# Fitting a nanobody to a sulfurtransferase

How can one binder satisfy charged side chains, exposed backbone groups and nonpolar surfaces that lie close together? This site on a Chromatiaceae sulfurtransferase, built from helices and loops, poses that problem to a nanobody. Every structure and binding verdict here comes from computation, with nothing measured.

Target sequence: MFTTTTELAGRTLEFNKAGYLVSFDDWDREIAQALASQEGLALTERHWKVIEFLRAYYRIHEIPPSPRVIIQAIGQELSVYGPYTRKHLEALFLNGGCKQACRIAGLPRAYCQFC

Starting nanobody: EVQLVESGGRLVRTGGSLRLSCAASGRTFGISEMGWFRQAPGKEREVVAAIDLLGEIIWHADFVKGRFTISRDNAKNTVYLQMNSLKPEDTAVYYCAAEKDEPGRRMKNYWGQGTQVTVSS

Here is the predicted structure of the unmutated complex.
């Protein structure tokens, strides 16, 4: 199995073929910002809330949360005027939705239900 | 820096129809969602309908479903509320709201001054 070594924010990091960070603990916010920038995504307050939840959830469960789990846990914090939905979550991460979110959050693997 | 101007509120009979407009102007970059709220005398302001930037995610409160429709014209930075089958209970001041969510800045909400809708029997 082949991995790729990349320099980001002055650090040498290893990624798998799908673009996921190999080592969960090698992540910080500067790395997240660099990854988002490579995909043309400017992180807003809502993006950070999702990213931080993904990491907190993965630290406990060692699997990424589904979109349903994300919405149930933090949907009220993400909602503005109406209920937060899977479509809203997809709109935050335009290139692959939950897969993009997991890559930026530095999760070693992502298994998300289709939204 | 964002100005919201509502228009279209007036007196109308029960069963009638009315269309409200809300034009956004000024520094509109970063607007992520717009919506309609209403406040009847002695009641708290409540959300009526919401629409996202692209017009792809649309929500209506249960008390107006089937009667009211939110829509937007992206070229004009304008949202609309089509109000059909109006009831006296719909009498309220209707407010337009917009939320900005920009990278590196705190989320902000902007409100219009409101437009009065009165539904008579």
């Amino acid at each position: 199995m082949f991995t790729t070594t990349t320099e980001l924010a002055g650090r040498t990091l290893e990624f798998n073929k799908a673009g996921y960070l190999v080592s969960f603990d090698d992540w910080d916010r500067e790395i997240a910002q660099a990854l988002a920038s490579q995909e043309g995504l400017a992180l807003t307050e809502r993006h950070w809330k999702v990213i931080e939840f993904l990491r907190a959830y993965y630290r406990i469960h060692e699997i990424p949360p589904s979109p349903r789990v994300i919405i149930q846990a933090i949907g009220q914090e993400l909602s503005v005027y109406g209920p937060y939905t899977r479509k809203h979550l997809e709109a935050l991460f335009l290139n692959g939705g939950c897969k993009q979110a997991c890559r930026i959050a530095g999760l070693p693997r992502a298994y998300c239900q289709f939204c | 820096e964002v100005q919201l101007v509502e228009s279209g509120g007036r007196l109308v009979r029960t069963g009638g129809s009315l269309r409200l407009s809300c034009a956004a102007s000024g520094r509109t970059f970063g607007i992520s969602e717009m919506g309609w709220f209403r406040q009847a005398p002695g009641k708290e302001r409540e959300v009526v309908a919401a629409i996202d930037l692209l017009g792809e995610i649309i929500w209506h409160a249960d008390f107006v479903k089937g009667r009211f429709t939110i829509s937007r014209d992206n070229a004009k930075n304008t949202v609309y509320l089509q109000m059909n089958s109006l009831k006296p209970e719909d009498t309220a001041v209707y407010y337009c709201a917009a939320e900005k969510d920009e990278p590196g800045r705190r989320m902000k909400n902007y409100w219009g001054q409101g437009t009065q809708v009165t539904v008579s029997s």

Numbering runs sequentially along each chain and follows no antibody scheme. Each variant makes one swap in the parent, the best design so far.

## 1. Glu99 to Ala

What happens when the binder's Glu99, in CDR3, becomes Ala?

Prediction: The swap is predicted to stabilize the complex and is carried forward. A salt bridge to target Arg46 disappears, but Ala keeps the contact and backbone hydrogen bond with target Tyr81 and also touches Val80. Binder Ser32 gains a hydrogen bond to Arg46. A smaller, uncharged residue may fit here well enough to outweigh the lost ion pair.

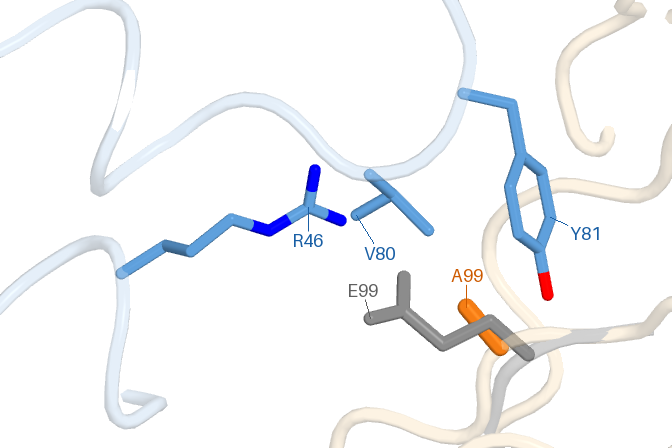
Glu99 to Ala beside target Arg46, Val80 and Tyr81, with the old side chain gray, the new one orange and target residues blue. Each close-up shows one of several predicted models, with close polar atoms joined by dashes; the discussion ignores those that don't recur across predictions.

## 2. Ile57 to Trp

How does the binder fare with Ile57 to Trp in CDR2?

Prediction: It comes out far behind in the prediction, and the parent stays. Ile rests against target Lys87 and His88, whereas the Trp variant cannot be placed reliably. The bulky ring may not fit, but there are no dependable contacts to confirm this.

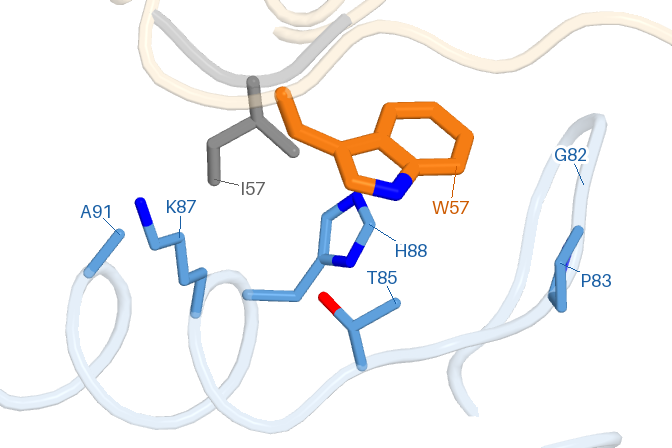
Ile57 to Trp, with target Pro83, Lys87 and His88.

## 3. Met107 to Leu

What follows from Met107 to Leu in the binder's CDR3?

Prediction: The variant scores about level with the parent, so Met stays. Both residues lie against target Arg46 and Val80 and hydrogen-bond to Glu45 through their backbone. Either nonpolar side chain appears adequate.

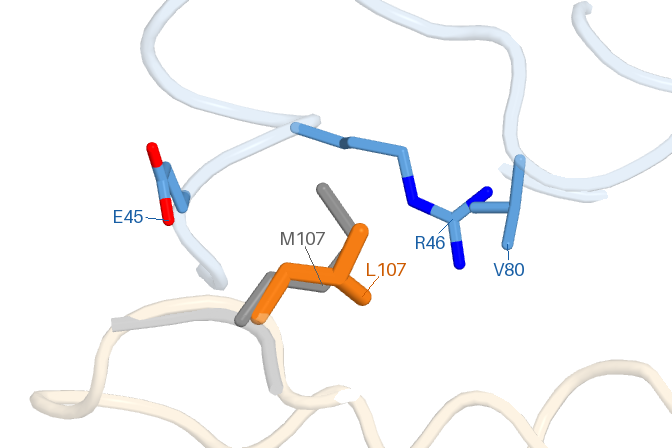
Met107 to Leu, with target Glu45, Arg46 and Val80.

## 4. Asp101 to Ile

Where does Asp101 to Ile, in CDR3, leave the binder?

Prediction: It is a far poorer predicted binder, and Asp is retained. Asp hydrogen-bonds to target Thr44 and forms a salt bridge with Arg46. An Ile side chain can do neither, which may be why the model finds no convincing bound arrangement.

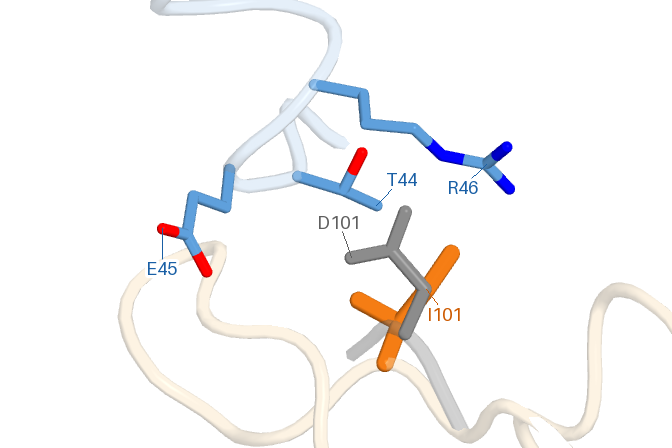
Asp101 to Ile, laid onto the parent's pose, with target Thr44, Glu45 and Arg46.

## 5. Arg105 to Gln

Does Arg105 to Gln in the binder's CDR3 make a difference?

Prediction: Predicted binding is essentially unchanged, and the parent stays. Arg and Gln both only graze target Glu45, so the positive charge seems to contribute little despite the nearby acid.

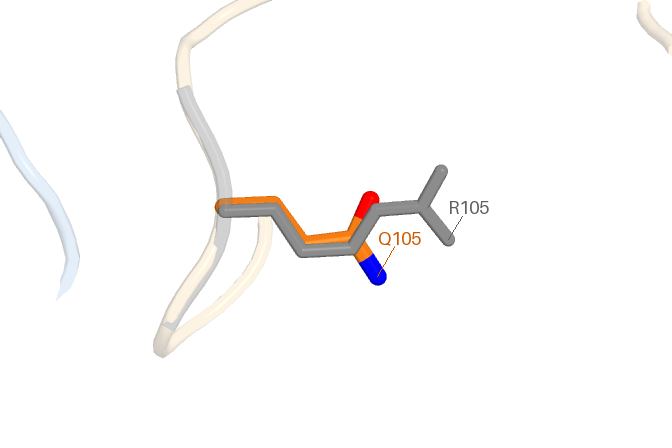
Arg105 to Gln, with no target residue close enough to draw.

## 6. Asp52 to Tyr

What is the effect of Asp52 to Tyr in the binder's CDR2?

Prediction: This variant comes out ahead in the prediction and becomes the parent. Asp has no consistent partner, while Tyr reaches target Val80 and His88, plausibly filling unused space. Binder Glu33 also gains contact with Val80 and a hydrogen bond to the backbone of target Tyr81. Binder Met107 meets target Ser79, while binder Ala99 leaves Val80.

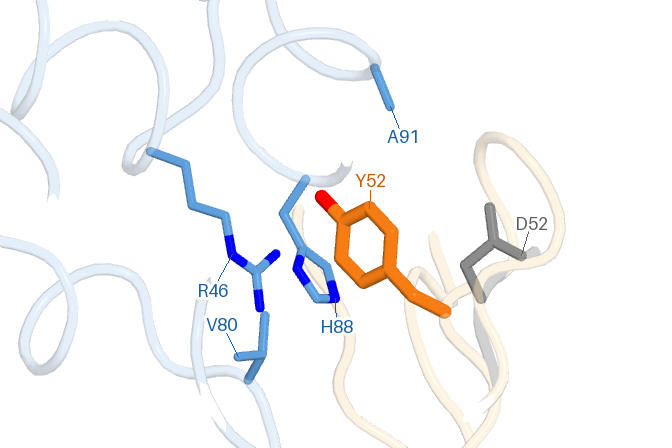
Asp52 to Tyr, with target Arg46, Val80, His88 and Ala91.

## 7. Ile57 to Trp

With Tyr52 in place, how does the binder respond to Ile57 to Trp?

Prediction: It scores far below the parent, so Ile remains. Trp touches target Pro83, Thr85 and His88 but gives up Lys87. Binder Tyr52 loses target Val80 and binder Met107 loses Ser79, although binder Ala99 regains Val80. The larger ring seems to disturb the surrounding fit.

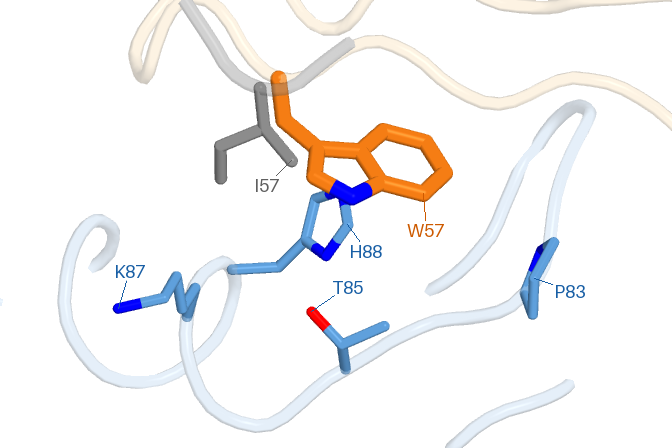
Ile57 to Trp, with target Pro83, Thr85, Lys87 and His88.

## 8. Asp101 to Ile

What does Asp101 to Ile do in the binder carrying Tyr52?

Prediction: The swap is predicted to destabilize the complex greatly and is dropped. Ile still touches target Thr44, but the hydrogen bond and the Arg46 salt bridge vanish. Binder Pro103 loses target Ala42 and Thr44, and binder Met107 loses its hydrogen bond to Glu45. New contacts from binder Arg105 to target Leu43 and Thr44 do not compensate, suggesting that Asp anchors the loop.

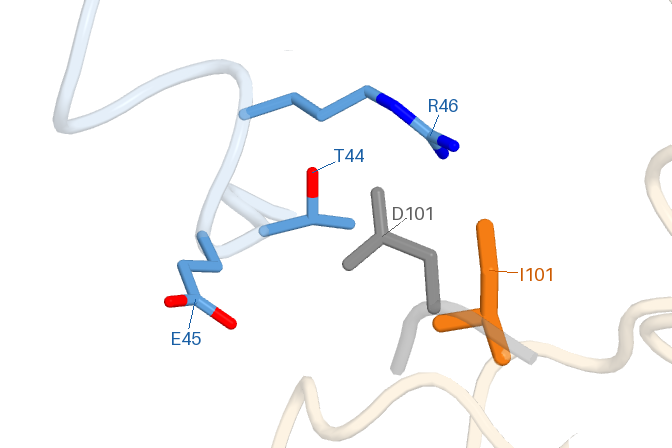
Asp101 to Ile, with target Thr44, Glu45 and Arg46.

## 9. Pro103 to Tyr

How does Pro103 to Tyr, in the binder's CDR3, compare with the parent?

Prediction: The variant is a poorer predicted binder, and Pro stays. Pro lies along target Ala42, Leu43 and Thr44. Tyr keeps only Ala42 of these and reaches target Gln33 with a hydrogen bond. That bond apparently is worth less than proline's close fit or backbone rigidity.

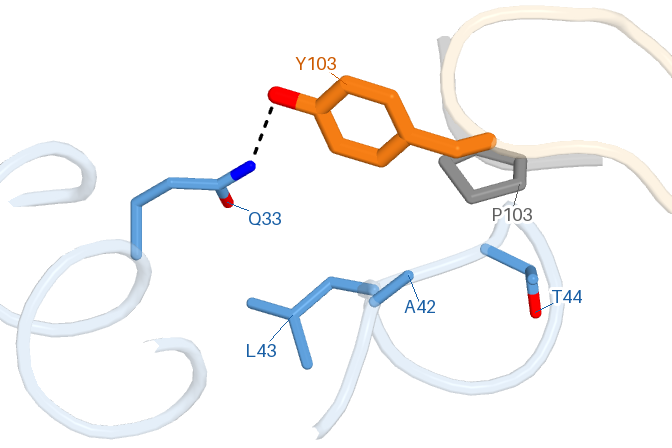
Pro103 to Tyr, with target Gln33, Ala42, Leu43 and Thr44.

## 10. Tyr52 to Lys

What if the binder's Tyr52 becomes Lys?

Prediction: The variant falls far behind in the prediction, so Tyr is kept. Lys still meets target His88 but loses Val80 and brings a positive charge near Arg46. Binder Glu33 gains a salt bridge with Arg46 while leaving Val80, and binder Met107 shifts from target Ser79 to Val80. Repulsion and the missing ring probably both count.

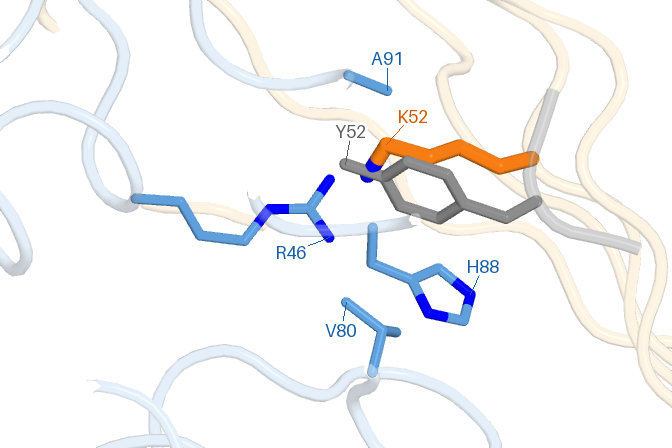
Tyr52 to Lys, with target Arg46, Val80, His88 and Ala91.

## 11. Glu33 to Arg

What comes of Glu33 to Arg in the binder's CDR1?

Prediction: It scores far below the parent and is set aside. Glu contacts target Val80 and Tyr81 and accepts a hydrogen bond from the Tyr81 backbone. With Arg, no trustworthy complex emerges. Its length, its inability to accept that bond or its charge near target Arg46 could be responsible.

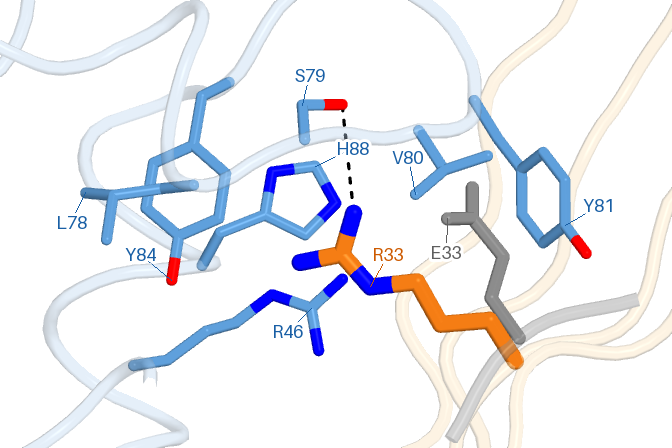
Glu33 to Arg, with target Arg46, Val80, Tyr81 and neighbors.

## 12. Ala99 to Asn

How does Ala99 to Asn in CDR3 affect the binder?

Prediction: The result is a better predicted binder, which becomes the parent. Asn gives up Ala's nonpolar contact with target Tyr81, keeps the backbone hydrogen bond to it and adds a hydrogen bond to Arg46. Binder Asp101 gains hydrogen bonds to the backbone of target Glu45 and Arg46, though it nears Glu45's negative charge. Taken together, Glu, Ala and Asn suggest that this position prefers a compact, neutral residue, ideally one that can hydrogen-bond.

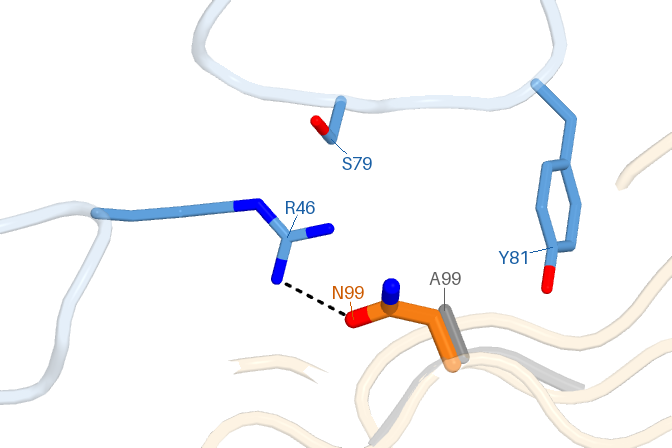
Ala99 to Asn, with target Arg46, Ser79 and Tyr81.

## 13. Glu33 to Arg

With Asn99 present, how does the binder fare with Glu33 to Arg?

Prediction: The swap is predicted to destabilize the complex severely, and Glu stays. The parent's Glu still engages target Val80 and Tyr81, while the variant's placement is again uncertain. Asn99 evidently does not offset the charge reversal.

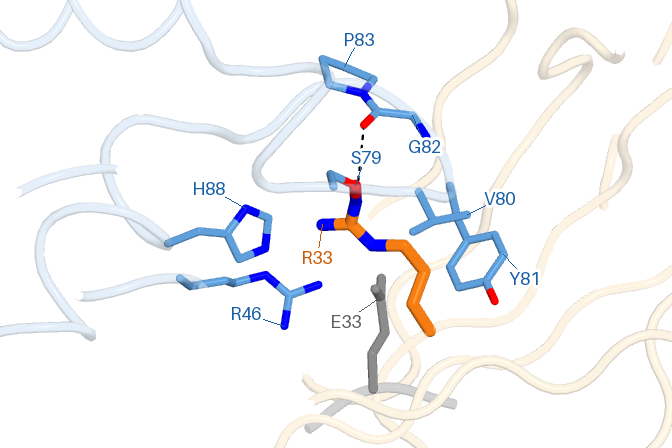
Glu33 to Arg, with target Arg46, Ser79 through Pro83, and His88.

## 14. Arg106 to Pro

What does Arg106 to Pro do in the binder's CDR3?

Prediction: The two designs come out roughly even in the prediction, and Arg is retained. Either residue only brushes target Glu45. The loop appears to tolerate both the lost charge and the backbone constraint here.

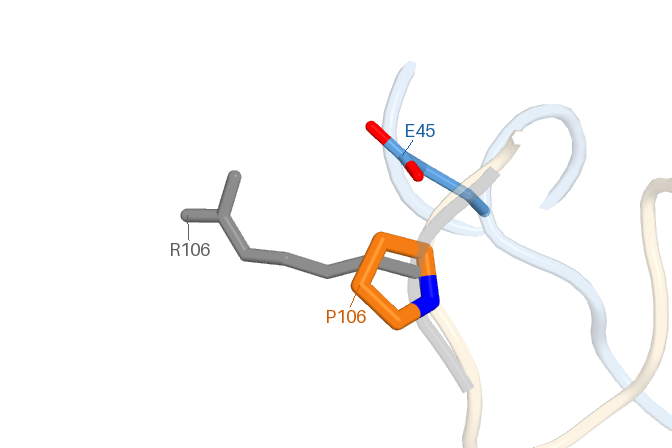
Arg106 to Pro, with target Glu45.

## 15. Asp101 to Leu

What happens when the binder's Asp101 becomes Leu?

Prediction: This is a far poorer predicted binder, so the parent stands. Leu touches target Thr44 but loses Asp's hydrogen bonds to Thr44 and the Glu45 and Arg46 backbone, along with the salt bridge. Binder Pro103 and Met107 lose contacts as they do with Ile. Two hydrophobic shapes giving the same result point to the missing carboxylate.

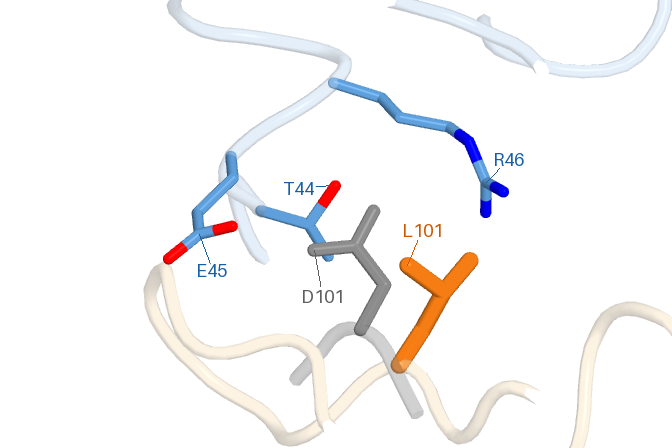
Asp101 to Leu, with target Thr44, Glu45 and Arg46.

## 16. Gly35 to Leu

Where does Gly35 to Leu, in CDR1, leave the binder?

Prediction: It scores far below the parent, and Gly stays. Leu meets target Tyr81, which Gly scarcely reaches. However, binder Ala50 loses Tyr81, binder Tyr52 loses Val80, and binder Glu33 trades its hydrogen bond to the Tyr81 backbone for a salt bridge with target Arg46. Glycine probably leaves room that the target's ring needs.

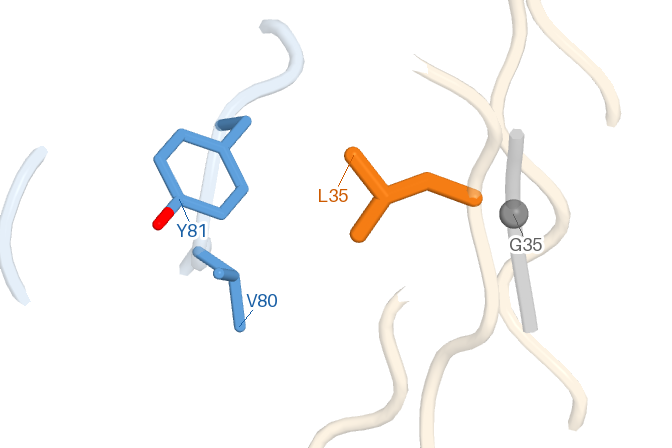
Gly35 to Leu, with target Val80 and Tyr81.

## What the predictions favor

The best design is variant 12, which combines Asp52 to Tyr with Glu99 to Asn and is a far better predicted binder than the start.

Final nanobody: EVQLVESGGRLVRTGGSLRLSCAASGRTFGISEMGWFRQAPGKEREVVAAIYLLGEIIWHADFVKGRFTISRDNAKNTVYLQMNSLKPEDTAVYYCAANKDEPGRRMKNYWGQGTQVTVSS

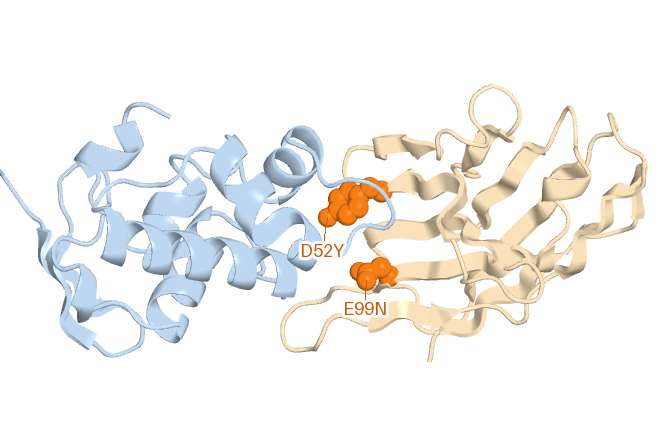
The whole final complex, with the target pale blue, the binder pale orange and side chains that differ from the start as orange spheres.

Around target Tyr81, the predictions favor a nonpolar pocket with room left by binder Gly35. Binder Phe37, Val47, Ala50 and Ala97 line it and Asn109 supplies a hydrogen bond, though no swap tests these five. Nearby, the favored binder has a hydrogen-bond acceptor at Glu33, an aromatic ring at Tyr52 against target Val80 and His88, and a moderately sized Ile57 against target Lys87 and His88.

From target Thr44 to Arg46, they favor polar partners: the binder's Asp101 carboxylate and a compact, neutral Asn99, with Pro103 fitted along the adjoining target loop. Binder positions 105, 106 and 107 tolerate the swaps tried. The predictions disfavor positive charge at binder positions 33 and 52, hydrophobic replacements at 101, and added bulk at 35, 57 and 103.